# Designing a minibinder for a ribonuclease P protein

The target is the ribonuclease P protein component from Bacteroidota: MWIEKTIPIKMNKVSTLNRLKGKELIDALFRKGTVRRSKHLLLKVLEAKESETVLYVGVSVPKRNFKRAVDRNKIKRQLRIALKNAEENIPFSGACMLIYTGRKHPLTSELVEGVKELFGQSNSVD

The starting binder is: SEELLNEIFRYAFEEMDSYEEIIEFVERVIEENDGFSEEELFLLYAFVDVIEEMARGEEGEGFFGDEEEEENQ

In silico complex, binder last:
Amino acid sequence: MWIEKTIPIKMNKVSTLNRLKGKELIDALFRKGTVRRSKHLLLKVLEAKESETVLYVGVSVPKRNFKRAVDRNKIKRQLRIALKNAEENIPFSGACMLIYTGRKHPLTSELVEGVKELFGQSNSVD
Amino acid sequence: SEELLNEIFRYAFEEMDSYEEIIEFVERVIEENDGFSEEELFLLYAFVDVIEEMARGEEGEGFFGDEEEEENQ
């Protein structure tokens, strides 16, 4: 039994997370991206098909639902934490915008579950 | 409506020369129009949010960079 050559290296498409910036990329995301939904989240996604391993991420908490900046900043931090916790489950690189659509302060664990759900969805759904 | 949002985003980037102009334009569109669905409003607000982050400059460093600025006094 000598054969150990088949290494089950699971090459996950783990994207490095950076902040979404740049007018060209933001324009492309908002005009060409597709929308995914979960209970209290929207995710707009533009997948890259290059050797790029980075996912550029924006987060949003609408002023209509949370009038105070301190509340929006807190939830935005929770969204970024949730994205980081789900990082190894991200199946693509490119750009996305994650939007909290709820009206109450969320638990970070709820956001983690929602983010994993959104990244698990397929763009080829009928 | 999807076509309308795409036209708003296109116009913002093609006709405006600064982040401040883009923000003002989109906020004005939100305020002056009653016909947007909830999802459309979420996307418009999200667009403003990301442009505001770019306008701040320093908050673009690292994924968890400092971004706790008081917007109101």

All structures and outcomes here come from computer prediction, and none has been tested experimentally.

## F13L/Y19H/F64I

Problem: What follows when the binder loses an aromatic side chain in helix 1, changes one in helix 2 and loses another in its tail?

Solution: The calculation has no real preference, so the starting design remains the parent sequence. L13 keeps target K23 and D27 but loses I26, while H19 lets go of target K23. I64 still lies against target R80 and I81, trading K84 for R77. These three original rings appear replaceable.

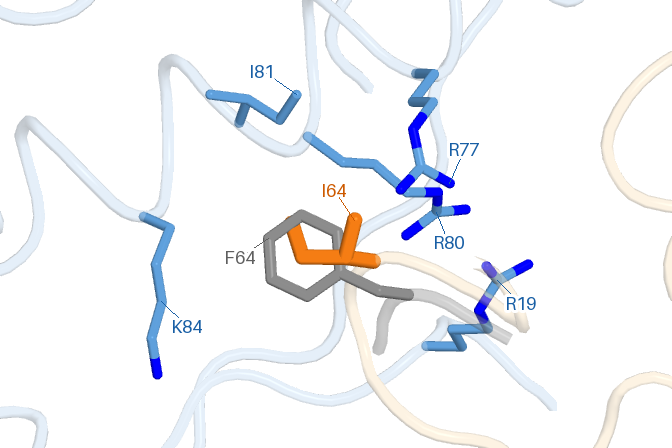
F64I is shown with target R77, R80, I81 and K84, with the old side chain gray, the new one orange and target residues blue. Each close-up shows one of several predicted models, with close polar atoms joined by dashes; some don't hold up in repeat predictions, and the text doesn't count them.

## R10Q/F47Y/F63A/E71V

Problem: How does a variant fare with swaps in helices 1 and 3 and two in the tail?

Solution: It is disfavored by the calculation, and the binder shifts. A63 gives up the phenylalanine's broad contact with the target, including L17, V57 and L83, and V71 loses a salt bridge to target R72. Y47 gains a hydrogen bond to target K44 but leaves I26. Lost nonpolar packing is a plausible cost.

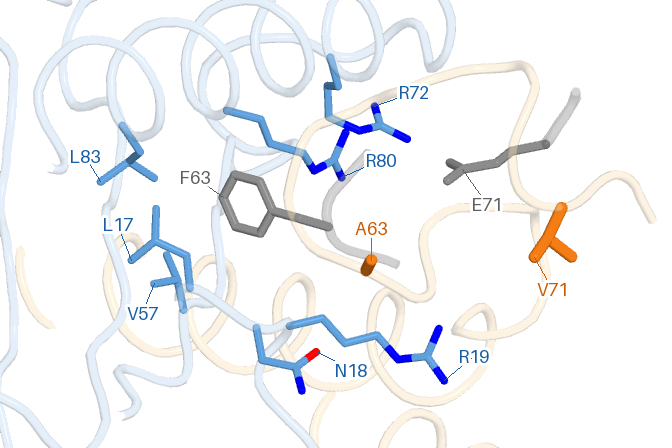
F63A/E71V is shown with target L17, V57, R72 and L83.

## Y19H/I22V/F42K

Problem: What does a lysine in helix 3 do alongside two swaps in helix 2?

Solution: The calculation strongly disfavors this variant. K42 keeps target L42 and T101 but loses P62 and I99, and the binder moves. Neither H19 nor V22 holds the target. Since Y19H is tolerated in an earlier variant, suspicion falls on the lysine, a positive charge approaching an already basic surface.

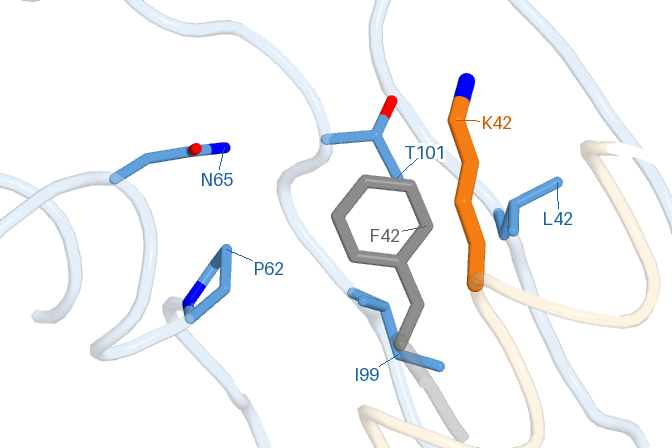
F42K is shown with target L42, P62, I99 and T101.

## F42L/A46Y/E67W/E68S

Problem: Can helix 3 take leucine and tyrosine while the tail gives up two glutamates?

Solution: This combination is heavily disfavored, and the model cannot place the binder reliably. In the parent sequence, the small A46 sits against target F30, M97 and I99. Tyrosine may not fit there, but with no trustworthy structure this remains an inference.

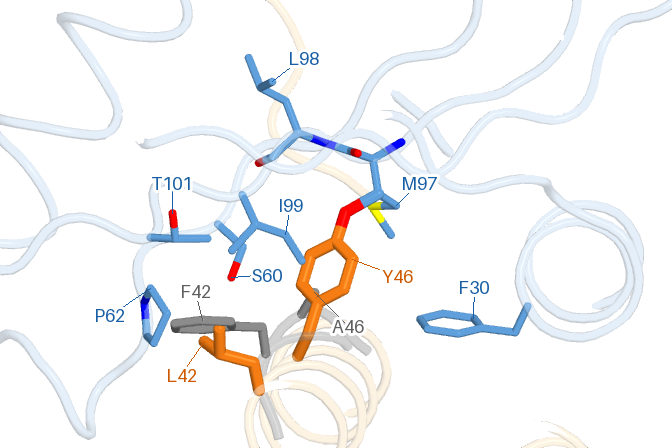
F42L/A46Y is shown with target F30, P62, M97 and I99.

## V50P/F63L/E67K/E68D

Problem: What happens with a proline in helix 3 and three tail swaps?

Solution: The variant is disfavored by a wide margin. The binder shifts, and P50 keeps target M97 but loses L20 and I26. L63 covers less of the target than phenylalanine, and D68 drops the salt bridge to target R77. Proline lacks a backbone hydrogen bond donor and may distort the helix.

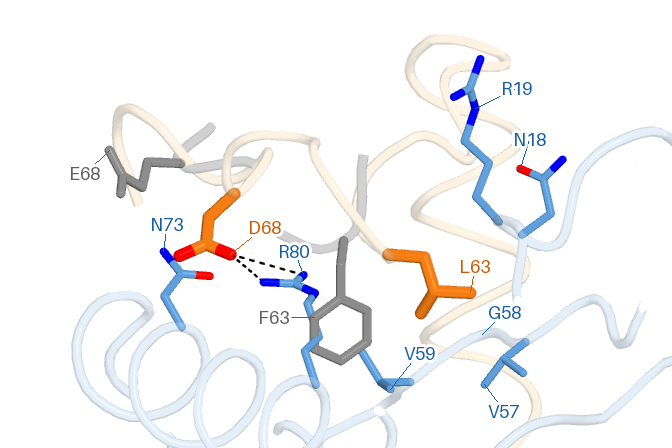
F63L/E68D is shown with target R19, V57 and R80, with the old binder laid onto the new pose.

## R10L/E39M/E68K/E71D

Problem: Does it matter if two charged helix residues turn nonpolar while two tail residues change?

Solution: The calculation is essentially indifferent, and the parent sequence stays. M39 replaces a salt bridge to target R37 with packing against V35, R37 and L42. L10 only grazes the target, while K68 and D71 lose salt bridges to target R77 and R72. Either these pairs matter little here or the new packing compensates.

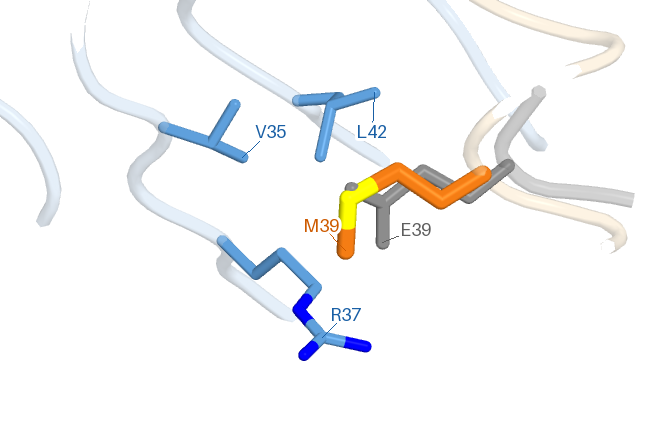
E39M is shown with target V35, R37 and L42.

## F13T/F42A/Y45E/E71A

Problem: What comes of replacing three helical aromatics with smaller residues, together with a tail glutamate?

Solution: This variant is favored by the calculation and becomes the parent sequence. T13 hydrogen bonds to target D27 and, through the backbone, to K23. E45 keeps target P62 and adds a hydrogen bond to the K63 backbone, while binder E14 now pairs with target R31. A42 makes only light contact and A71 none. The new polar contacts seem to outweigh the lost bulk, though no swap is tested alone.

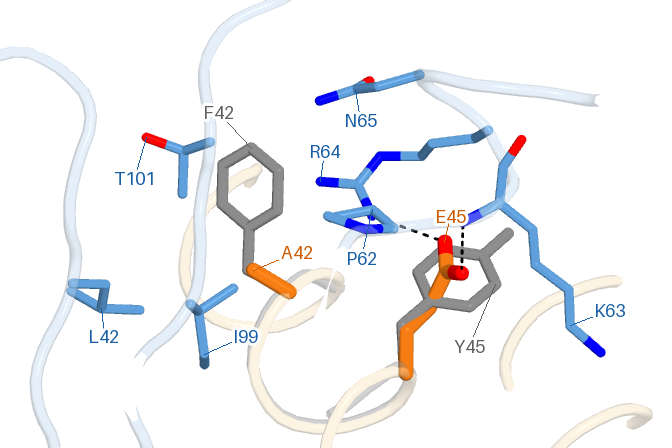
F42A/Y45E is shown with target L42, P62, K63, R64 and I99.

## E40Q/I51M/G57E

Problem: How do these three swaps along helix 3 compare with the new parent sequence?

Solution: The calculation favors them, and all three are carried forward as the parent sequence. None of the old residues holds the target steadily. Now the flexible M51 reaches target I26 and E57 forms a salt bridge with target R19, while Q40 remains uninvolved. The tail also gains contacts with target R68 and R72. The gain may come from these additions, or from glutamate suiting a helix better than glycine.

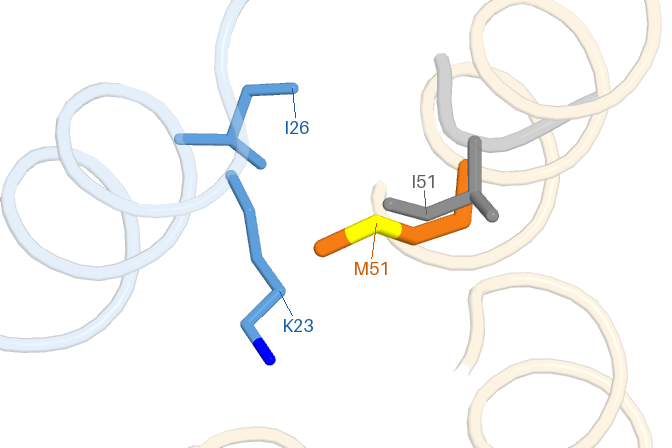
I51M is shown with target K23 and I26.

## R10D/D49I/E52D

Problem: What if helix 1 gains an aspartate while helix 3 loses one acid and shortens another?

Solution: The result is strongly disfavored. I49 cannot make the aspartate's hydrogen bond to target S60 or its salt bridge to K76, and the shorter D52 no longer reaches target K63. D10 gains a salt bridge to target R31, apparently too little to compensate.

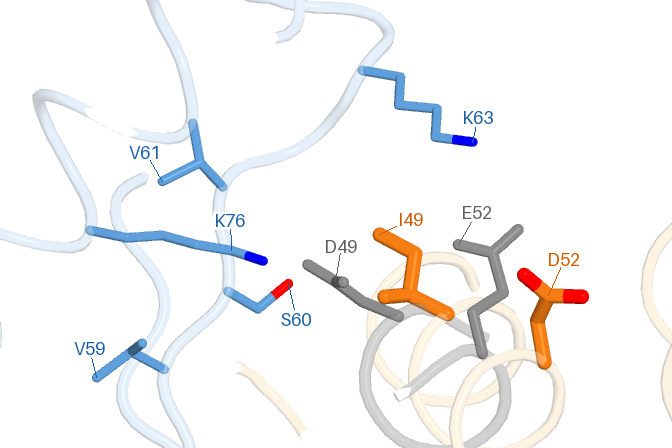
D49I/E52D is shown with target S60, K63 and K76.

## R10N/E38R/E52K/D66E

Problem: How are two charge reversals in helix 3 received, together with milder swaps at 10 and 66?

Solution: The calculation disfavors the set. Salt bridges to target R64 and K63 disappear, leaving R38 near target R103 and K52 near target K63, where repulsion is likely. N10 hydrogen bonds to target R31, but E66 loses a backbone hydrogen bond to target R80.

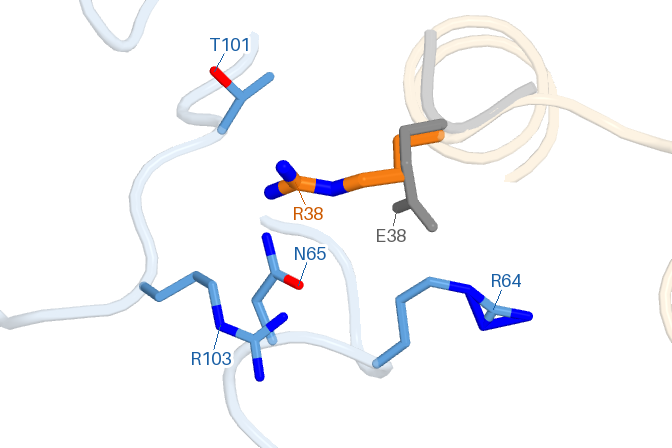
E38R is shown with target R64 and R103.

## V50P/E68R/E69A

Problem: How does the present parent sequence take proline at 50 with two fewer acids in the tail?

Solution: The variant is disfavored. P50 retains target I26 and M97, so any cost there may lie in helix geometry. R68 loses salt bridges to target R72 and K76, and A69 makes no contact. Lysine at 68 is tolerated in the earlier parent sequence, so any need for an acid there probably depends on how the tail lies.

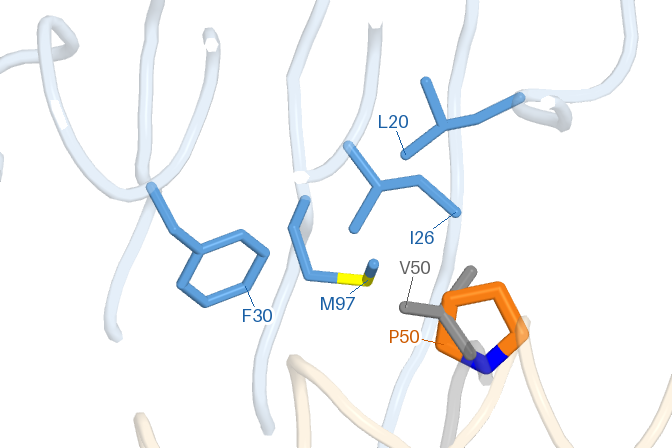
V50P is shown with target L20, I26, F30 and M97.

## E39A/L43Y/D49E

Problem: What happens when helix 3 loses one acid, lengthens another and gains a tyrosine?

Solution: The calculation disfavors this sharply. A39 loses the salt bridge to target R37. Y43 spreads from target K44 onto V35, L42 and I99, and E49 still bonds to target S60 and K76, yet the binder shifts. The larger side chains may push helix 3 out of position.

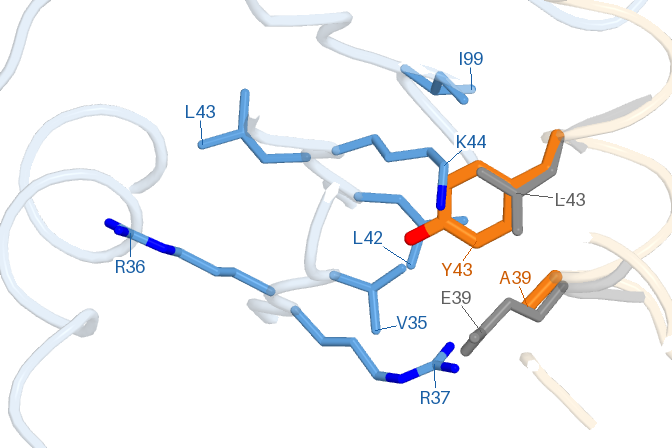
E39A/L43Y is shown with target V35, R37, L42, K44 and I99.

## Y19M/E38M/E45D

Problem: Do two methionines and a shorter acid at 45 suit the binder?

Solution: They are disfavored by the calculation. M19 scarcely reaches target K23, and M38 cannot pair with target R64. D45 keeps its salt bridge to R64 but loses the hydrogen bond to the target K63 backbone, suggesting that reach matters as well as charge.

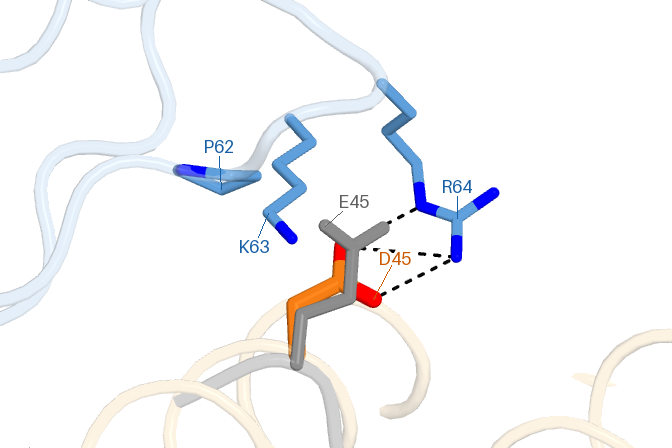
E45D is shown with target P62, K63 and R64.

## A42E/E45L/E52D/E53D

Problem: What follows when helix 3 gains an acid at 42, loses one at 45 and shortens two more?

Solution: This variant is disfavored relative to the parent sequence. E42 gains a salt bridge to target R37, but L45 keeps only nonpolar contact with target R64. D52 and D53 lose their salt bridges to target K63 and R19, probably because aspartate is one carbon shorter.

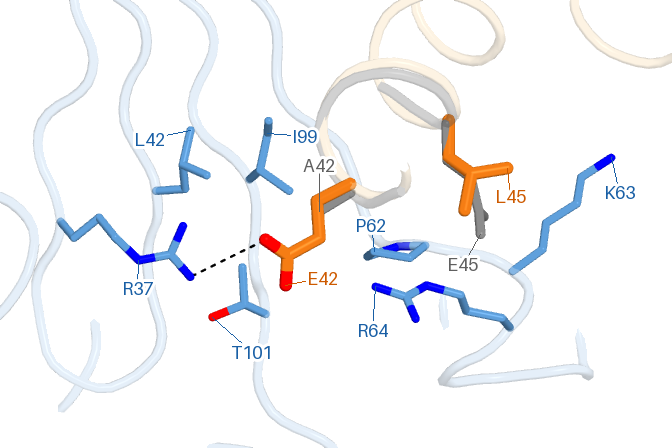
A42E/E45L is shown with target R37, P62, K63 and R64.

## R10T/E39I/E57N/E67Y

Problem: How does the binder fare when four charged residues become neutral?

Solution: The change is disfavored. T10 hydrogen bonds to target R31, I39 packs against target R37 without pairing with it, and Y67 finds no partner. N57 loses the salt bridge to target R19. Because methionine at 39 is tolerated earlier, the loss at 57 is the likelier cause.

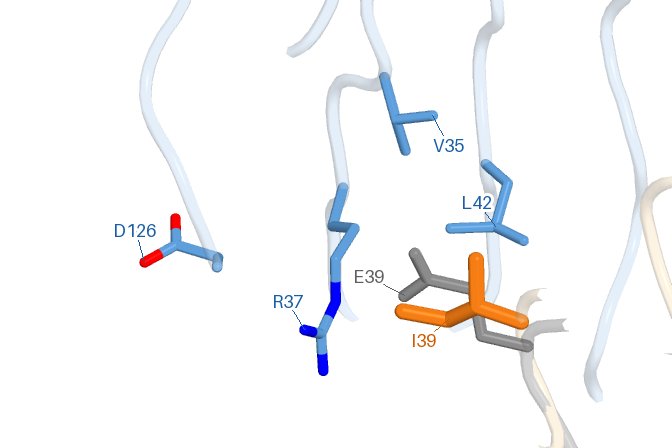
E39I is shown with target V35, R37 and L42.

## F47L/M54A/D66R

Problem: What results from two smaller side chains in helix 3 and an arginine in the tail?

Solution: The calculation disfavors the variant. L47 keeps target F30 but loses I26, and A54 leaves target K21 and only brushes I26. R66 loses the backbone hydrogen bond to target R80. Uncovering the nonpolar I26 from two sides plausibly contributes.

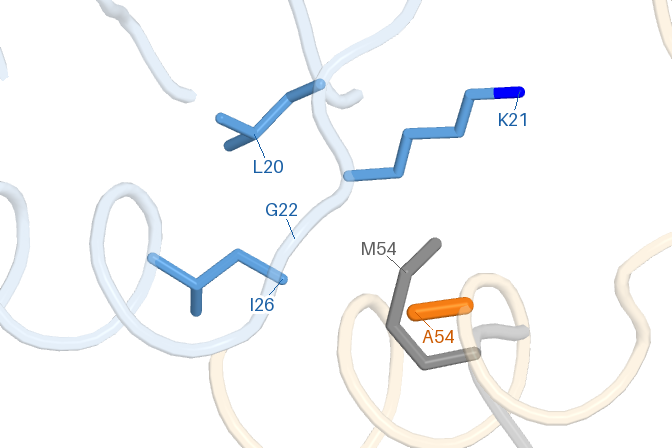
M54A is shown with target K21 and I26.

## E14I/L41A/E52N/E53D

Problem: What happens when three glutamates and a leucine are swapped across helices 1 and 3?

Solution: This variant is disfavored, and by a large margin. I14, N52 and D53 lose salt bridges to target R31, K63 and R19, respectively. A41 still touches target R64, but binder E38 and E45 stop pairing with it. Losing so much charge pairing at once probably explains the drop.

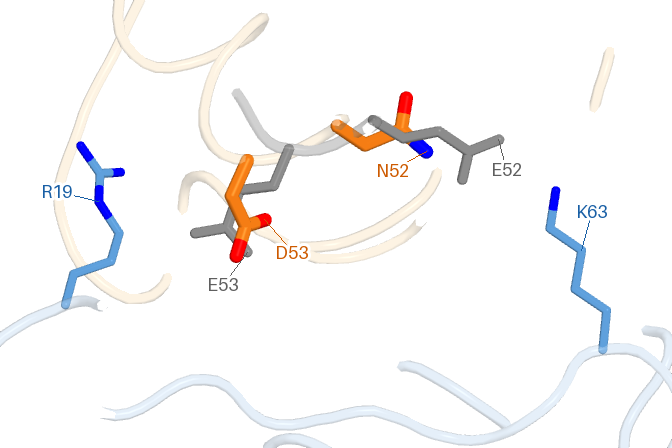
E52N/E53D is shown with target R19 and K63.

## E2D/E45K/E57P/E70R

Problem: How do two charge reversals and a proline fare, along with a conservative swap near the N-terminus?

Solution: The calculation disfavors them. K45 gives up the bonds to target K63 and R64, P57 loses target R19, and R70 releases target R68, A69 and V70. Position 2 makes no contact either way. Added positive charge again seems a poor match for this surface.

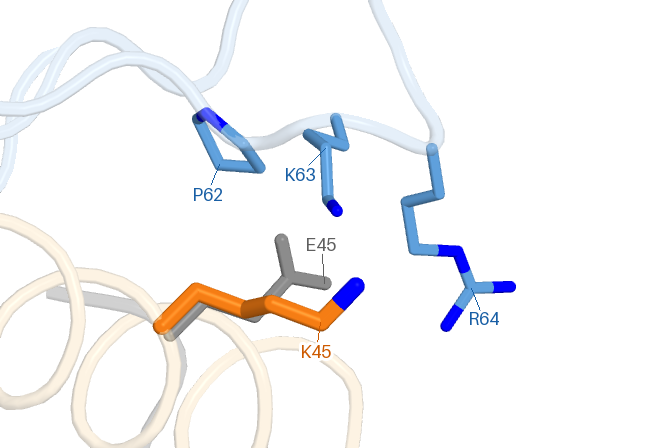
E45K is shown with target P62, K63 and R64.

## What the predictions favor

The best design carries F13T/F42A/Y45E/E71A and E40Q/I51M/G57E. It is favored over the start, and its interface is predicted with confidence.

Its sequence is: SEELLNEIFRYATEEMDSYEEIIEFVERVIEENDGFSEEQLALLEAFVDVMEEMAREEEGEGFFGDEEEEANQ

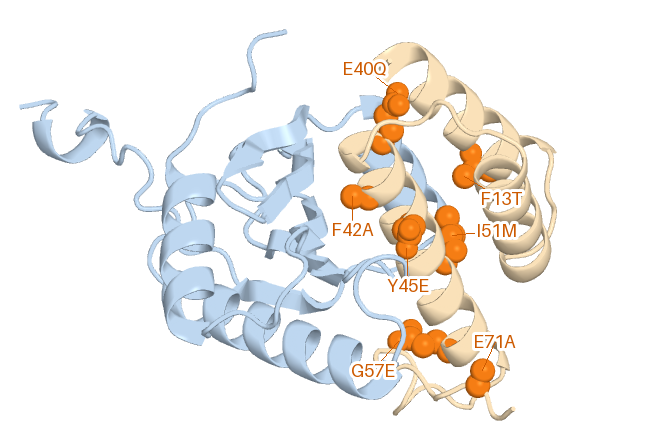
The whole final complex shows the target in pale blue, the binder in pale orange and the side chains that differ from the start as orange spheres.

Most positional preferences are inferred, since the swaps always come in groups. The predictions favor a binder whose helix 3 covers the target's nonpolar patch of I26, F30, M97 and I99. That takes a small A46 and hydrophobic F47, V50, M51 and M54, with F9 from helix 1 also against target F30. Alanine suffices at 42.

Around that patch, they favor acids long enough to reach the target's basic residues. Binder E38 and E45 meet target R64, E52 meets K63, E53 and E57 meet R19, and E14 meets R31. Binder D49 bonds to target S60 and K76, and the polar T13 to target D27. In the tail, E68 pairs with target R72 and K76, although tail contacts vary between designs.

The predictions argue against positive charge at binder positions 38, 42, 45 and 52, shortened acids at 45, 52 and 53, proline in helix 3, and bulky aromatics at 43 or 46.